The target is a GDYXXLXY domain-containing protein from Erythrobacteraceae.

Target sequence: MRRPFALAAALALPLAGLGLSWAAAEYTSRQGTVWHVPITGYDPRDILRGHYVIYTYDWPGLETAARDRQFGDTLCLEGNAPHLTRAFPPQGRPCAAFVTARGGWNDPEGGLASGRLYVAQERATELERRLADPALQGMVRIRVREDGHLTPLDITFRERDGEAAQTTRNER

Starting antibody Fv, with heavy (HC) and light (LC) chains each numbered sequentially: VH: EVQLVESGGGLVKPGGSLKLSCAASGFFFLLYAMSWVRQSPEKRLEWVATINAVIGNTYYPDSVKGRFTISRDNAKNTLYLQMSSLRSDDTAIYYCTRIKNGYHVQDYWGQGTILTVSS VL: DIVVTQSPKFMSTSAGDRVSITCKARQDELSWRNWYQQKPGQSPKLLIYRASTRNTGVPDRFTGSGSGTDFTLTISSVQSEDVADYFCQQGSFSTYTFGAGTKLELK

The two are predicted to dock like this:
């Protein structure tokens, strides 16, 4: 080796760049507003096998607000965070809270159609049971940055309105 | 208004193949799981295929697994059912259906397309 | 083999009567209990989902109920427009099983 410092620098610069990129991404992902979004399209048994959930976002009110696909990649969010009342396409003016699709609506990382979460092993059985319970609505907690970037955080639940899920409630 | 319009039914000999189509409108097709349900001449309803939204995982009962393939084209808002190795007991009305998000139920049904399998 | 058992298969009743249709589902599945109405010459329409929730536009005389593996559709006062076939369904994460159906007629 005629230039050991040149070899070390050639390795250290890319590693430092990767480290700084990771740190910047971690910092920005922790900034923003948290919202709770209903989810569907999952199989709770995937949690027991692979400790993950692949899900579809069920944006409240979107079907009513957007009858055709003539809107961009942005949804306005309305409600009192973290409680989402409805989501709708912009109506020709900026919205105070919004999410924006990255790479298209069905992009698995930055899309608004679906998401993925890994589940801690010790939580797997409880989450499978609760996601399967007809009395409960599965929710994803999302963090939304000022630029509209969506990051899924965790799974939570709310009770569904007014219905009798009598068989499932008896197991509490 | 949600609309589902099936096409492609017809008369086919046993062992033959046929592809059904379903044109969807009035909703965000890519966000909904879709299914095919058939109704026999005896009026029995049987679920025959599901395709989930976005990722597009597919599910089939044993009666059609390996012979039927559900697929979707989200750019064209179209659902498909490719059927092969058809039998006389596949004779039915085939309905395109939308699955209500979060509820595991078909909330909208097309008018159906008729498949007859006979020699 | 029948996975969801529906009874009765046939029912003849008078307008204004109260009628009930019962289904038994498999005990071992996580499931959602649904009811469909199919009028003559039409496609099925969703009546009730998640055991007891009426779909949009369904009259109050249609009531869903259930306990354990049994679930019931009740029509509190049958009208002439209720002449139809009725199907129960057990829904379970991308898979579905229908009952054999009940034909409701008026005398």

Every structure and binding outcome here comes from prediction, and none has been measured.

Q: HC F28 rests against the target's L62 and F71, and HC I55 against its I54. What does HC F28D/I55M do?

A: The predicted effect is strongly negative, with no reliable docking arrangement. An aspartate probably suits the hydrophobic patch poorly, though the methionine may contribute. The starting design remains the template, the best so far, on which each mutant is built.

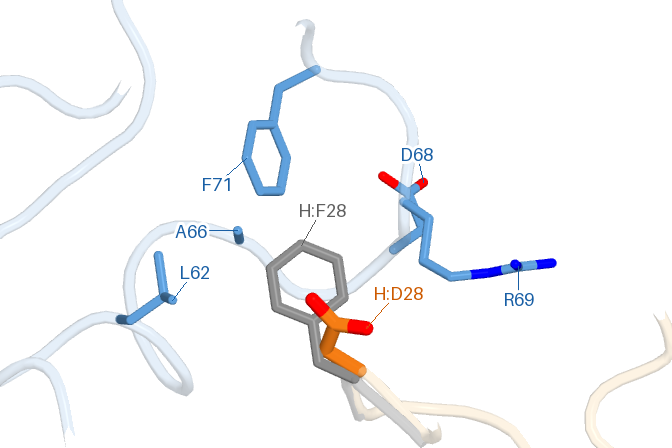
HC F28D overlaid on the template near target L62 and F71, with the old side chain gray, the new one orange and target residues blue. The close-ups each come from a single predicted structure, whose polar contacts are dashed; the description keeps to bonds found in a majority of the models.

Q: HC R98 forms a salt bridge with target E63, while LC S92 has no lasting contact. How does HC R98L/LC S92Y fare?

A: It ranks higher and becomes the template. L98 gives up the bridge, but Y92 lies against target R45. HC L30 also reaches target A113, and HC N101 hydrogen-bonds to target D58, while HC Y103 loses its hydrogen bond to target R160. The added aromatic surface may help, although neither change is tested alone.

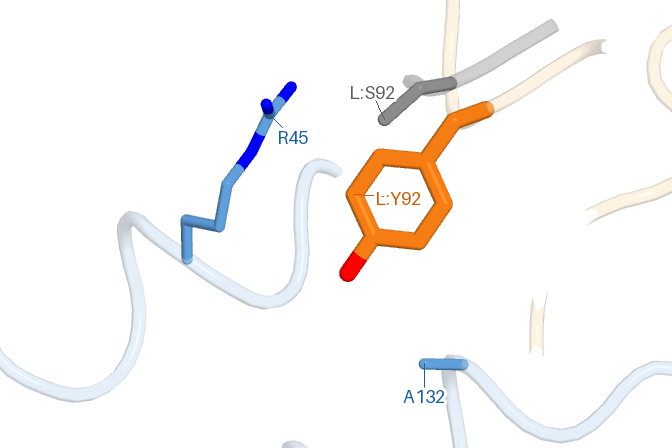
LC S92Y beside target R45 and A132.

Q: HC F27 grazes target A66, and HC L31 nestles against target W105 and A113. What comes of HC F27T/L31V?

A: A large predicted loss, and the complex cannot be placed with confidence. Both side chains shrink and now branch close to the backbone, which could cost hydrophobic contact or reshape the loop.

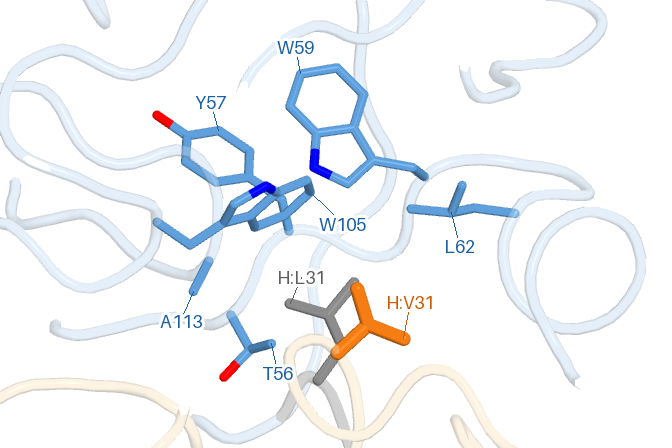
HC L31V among target L62, W105 and A113.

Q: HC L30 touches target N106 and A113, and LC Y92 touches target R45. What about HC L30I/LC Y92K?

A: This mutant ranks far lower. The antibody shifts, I30 keeps only N106, K92 finds no steady partner, and the HC N101 bond to target D58 disappears. Lysine may be unwelcome beside the positive R45, but the isoleucine could matter too.

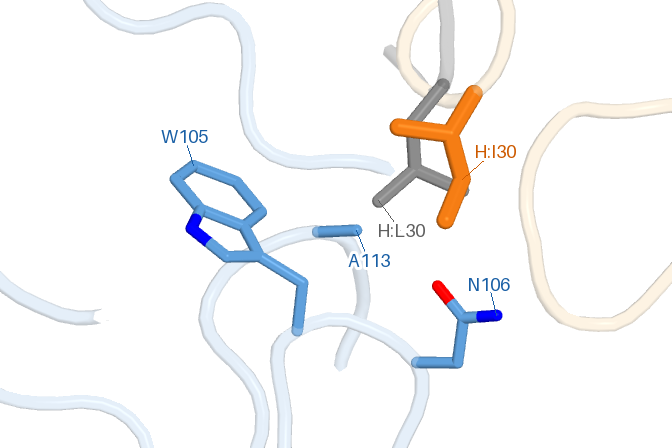
HC L30I near target W105, N106 and A113.

Q: What happens with HC L31A alone, at the leucine that meets target W105 and A113?

A: It is predicted to be strongly deleterious, leaving no dependable pose. A methyl group probably cannot fill the space leucine occupies. This suggests that shortening the same residue contributes to the HC F27T/L31V result.

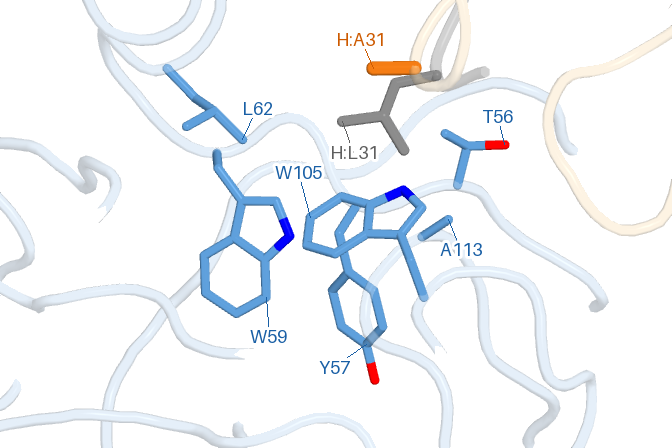
HC L31A with target L62, W105 and A113.

Q: HC Y32 lies against target E63. Where does HC Y32T rank?

A: Lower than the template. Threonine makes no persistent contact, and as the antibody moves, HC L30 loses target A113 and HC L31 loses target W105. The hydroxyl survives, but apparently without the ring's reach and surface it is not enough.

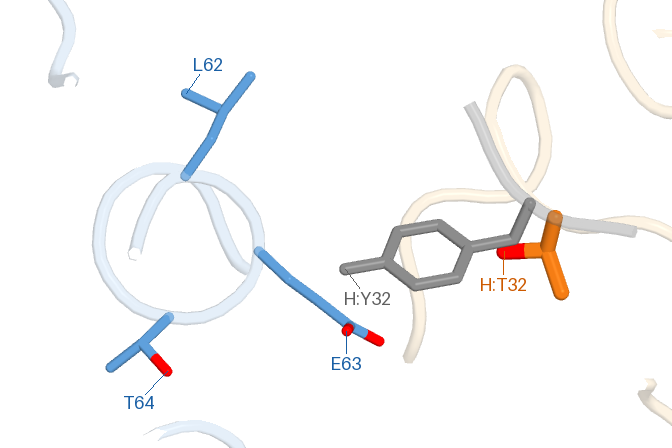
HC Y32T next to target L62, E63 and T64.

Q: HC F28 contacts target L62, F71 and W105, while LC W32 contacts target P134 and R160. What is the effect of HC F28S/LC W32Y?

A: The prediction is a large loss, with the binding position unresolved. Serine removes a ring from a hydrophobic cluster, and tyrosine offers less surface than tryptophan. Either could be responsible.

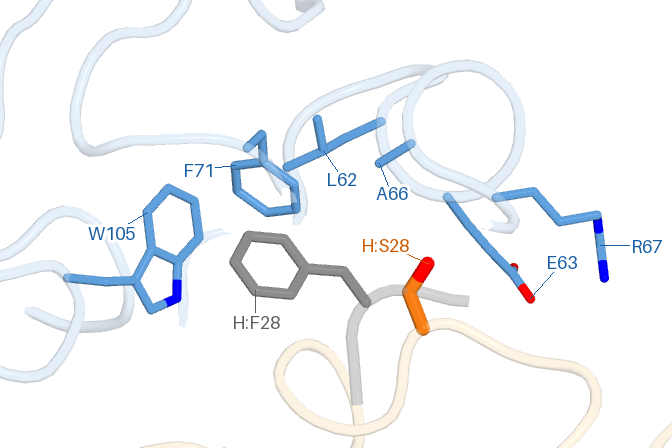
HC F28S facing target L62, F71 and W105.

Q: HC Y32 meets target E63, and LC L30 meets target P134. How does HC Y32L/LC L30W compare?

A: It ranks much lower and yields no trustworthy complex. Removing the tyrosine ring may hurt, as with threonine, and tryptophan may be too bulky for the leucine's place.

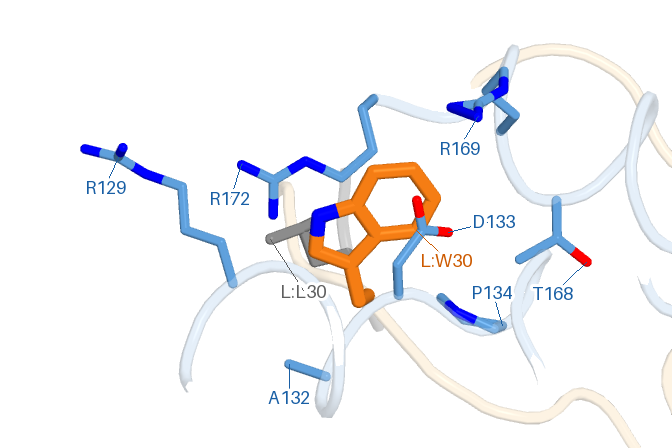
LC L30W near target R129, D133 and P134.

Q: HC L31 sits against target W105 and A113, and LC R50 against target P134 and R160. What does HC L31R/LC R50F bring?

A: The predicted effect is negative. In a shifted pose, R31 forms a salt bridge with target D58 and touches L62, while F50 keeps only R160. HC N101 loses its contacts with target T40 and D58, so the new bridge may simply displace existing interactions.

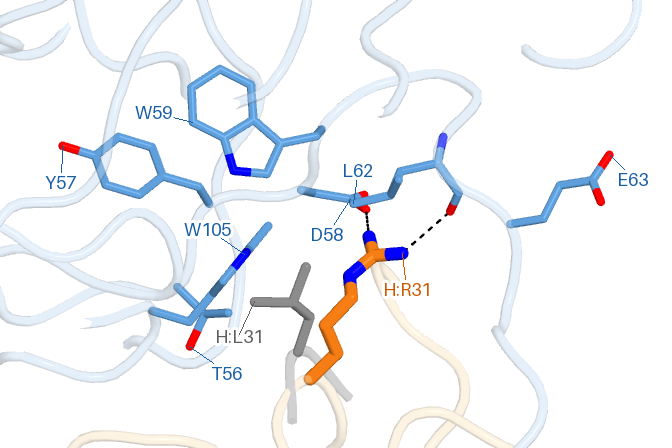
HC L31R among target D58, L62 and W105.

Q: HC Y103 leans on target R160, and LC F93 on target Y42, P44 and A132. What follows from HC Y103F/LC F93N?

A: The mutant is predicted to be highly deleterious, with no credible placement. The first change removes only a hydroxyl, while the second swaps a well-surrounded ring for a small polar group. The second is the likelier cause, though it is not isolated.

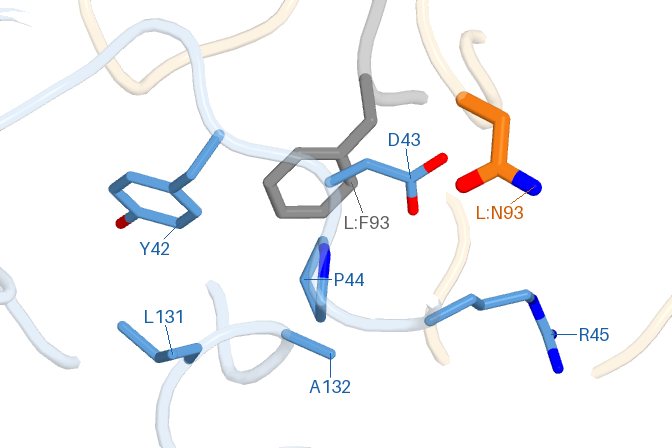
LC F93N beside target Y42, P44 and A132.

Q: What does HC Y103R do by itself, replacing the ring against target R160?

A: It gives a predicted loss. R103 holds no steady contact, and HC L30 loses target A113, although HC K100 gains a salt bridge with target E63. An aromatic ring can lie along an arginine, whereas a second arginine may be repelled.

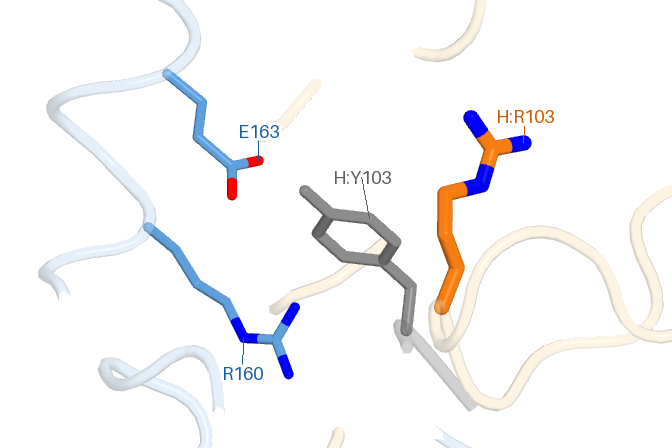
HC Y103R near target R160 and E163.

Q: HC G26 has no regular partner, and HC Y103 touches target R160. How does HC G26E/Y103R do?

A: It ranks lower. E26 only brushes target R67, and R103 again engages nothing consistently. So faint a contact apparently cannot make up for the missing ring.

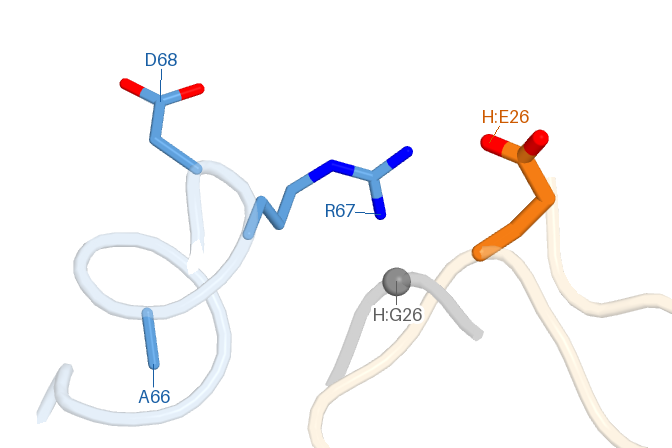
HC G26E alongside target A66, R67 and D68.

Q: With HC G26 free of stable contacts and LC L30 against target P134, what does HC G26S/LC L30W produce?

A: A large predicted loss. W30 still touches P134 and S26 skims target R67 through R69, but the antibody shifts. HC F27 and F28 gain contacts, while HC L30 and L31 both leave target A113. Extra bulk or lost glycine flexibility might force the move.

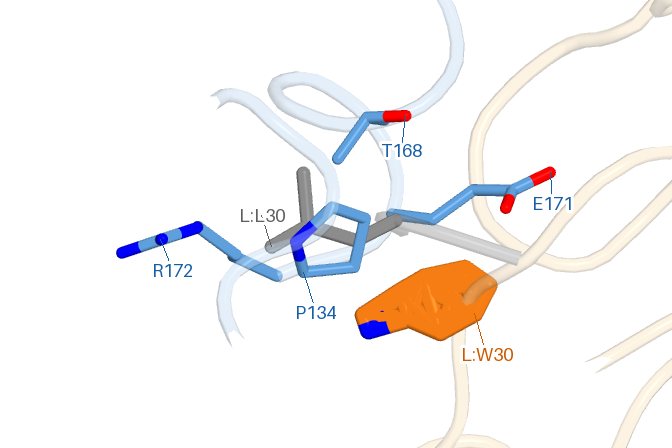
LC L30W near target P134, T168 and R172, with the old binder overlaid on the new pose.

Q: HC N101 touches target T40 and hydrogen-bonds to D58, while LC T56 has no steady contact. What about HC N101Y/LC T56Y?

A: The predicted effect is sharply negative, and the docking is uncertain. A rigid ring at HC 101 may crowd this polar spot, though the LC change cannot be excluded.

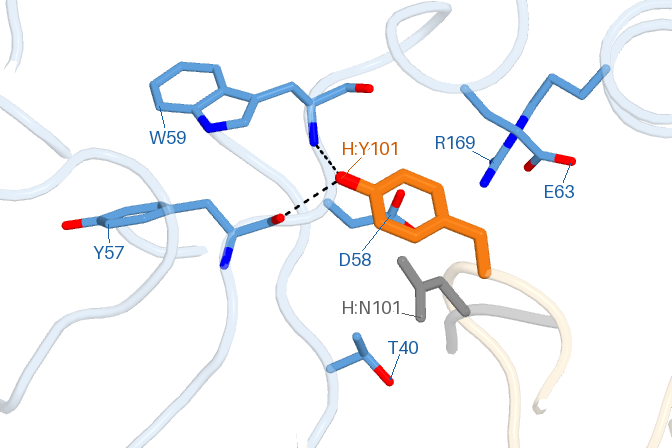
HC N101Y among target T40, D58 and E63.

Q: LC L30 adjoins target P134, and LC F93 adjoins target Y42, P44 and A132. Where does LC L30W/F93R land?

A: It ranks far lower, without a convincing pose. Arginine puts a charge into a largely nonpolar niche near target R45. Every mutant containing LC L30W also shows a large predicted loss, but always alongside another change.

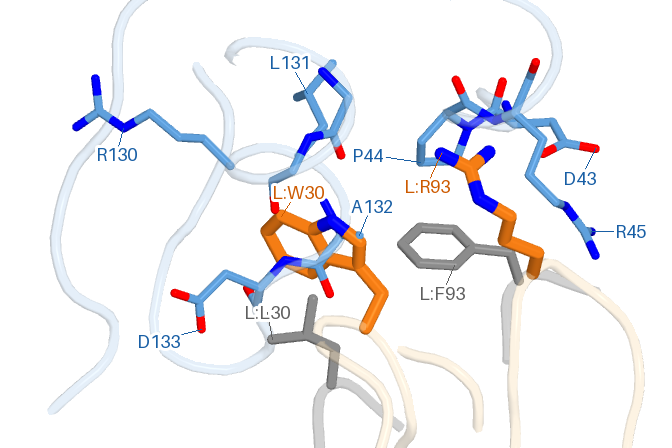
LC L30W/F93R overlaid on the template near target P44, R45, R129 and A132.

Q: Neither LC Y49, in the framework, nor LC S94 holds a lasting target contact. What does LC Y49F/S94Y do?

A: It is predicted to be beneficial and becomes the template. F49 stays out of contact, while Y94 lies along target G41, Y42 and D43, hydrogen-bonding to the backbone of the first two. LC F93 adds a backbone hydrogen bond to target R45, and HC N52 reaches target G41. Tyrosine's reach and hydroxyl plausibly explain the gain, though it is not tested alone.

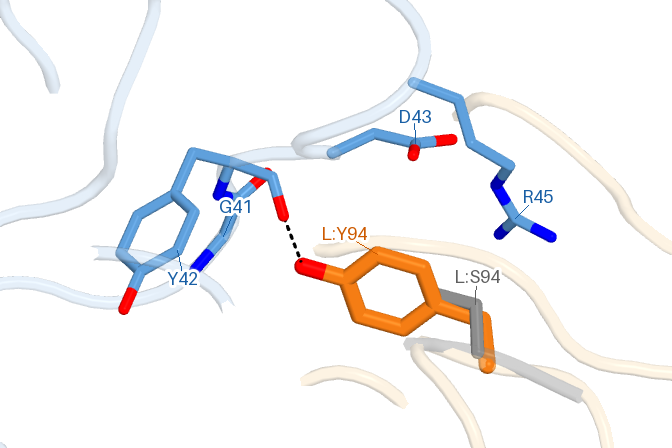
LC S94Y beside target G41, Y42, D43 and R45.

Q: HC N101 contacts target T40 and hydrogen-bonds to D58. What is the result of HC N101K?

A: A predicted gain, and the change is kept. Lysine forms salt bridges with both target D58 and E63, and HC F28 and Y32 gain hydrogen bonds to E63. A flexible, positive side chain seems to suit this acidic pair well enough to offset lost contacts with target T40, W105 and A113.

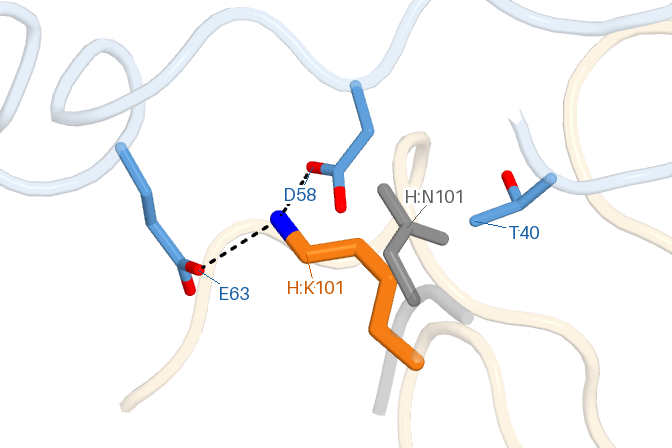
HC N101K with target T40, D58 and E63.

The best design overall carries HC R98L/N101K and LC Y49F/S92Y/S94Y. It ranks far higher than the start and has a confidently predicted interface.

Final sequence: VH: EVQLVESGGGLVKPGGSLKLSCAASGFFFLLYAMSWVRQSPEKRLEWVATINAVIGNTYYPDSVKGRFTISRDNAKNTLYLQMSSLRSDDTAIYYCTLIKKGYHVQDYWGQGTILTVSS VL: DIVVTQSPKFMSTSAGDRVSITCKARQDELSWRNWYQQKPGQSPKLLIFRASTRNTGVPDRFTGSGSGTDFTLTISSVQSEDVADYFCQQGYFYTYTFGAGTKLELK

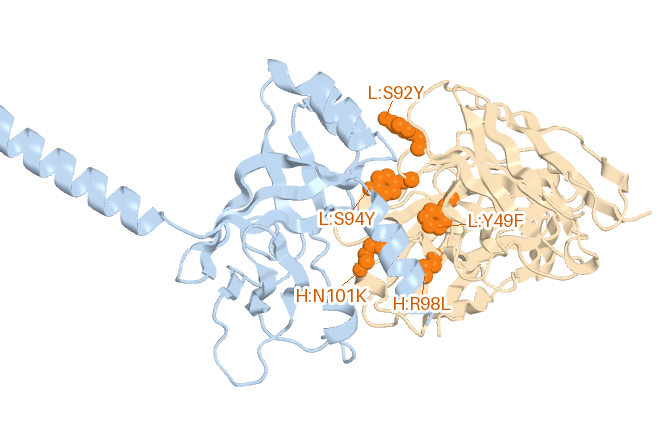
The final complex, with the target pale blue, the binder pale orange and the changed side chains as orange spheres.

What does this target want from a binder? The predictions favor lysine at HC 101 to bridge target D58 and E63, with tyrosine at HC 32 and leucine at HC 31 beside E63, and phenylalanine at HC 28 against F71. They also favor an aromatic run at LC 92 to 94, tyrosine, phenylalanine and tyrosine, covering the target's G41 to R45 loop and A132. Near target P134, R160 and E163, the preferred designs keep LC L30, W32 and R50 and HC Y103.

The predictions disfavor shrinking HC 31 or 32 and placing arginine at HC 103. Less certainly, since these changes come only in pairs, they argue against small polar residues at HC 28, polar or charged ones at LC 93, lysine at LC 92, and bulky rings at LC 30 or HC 101.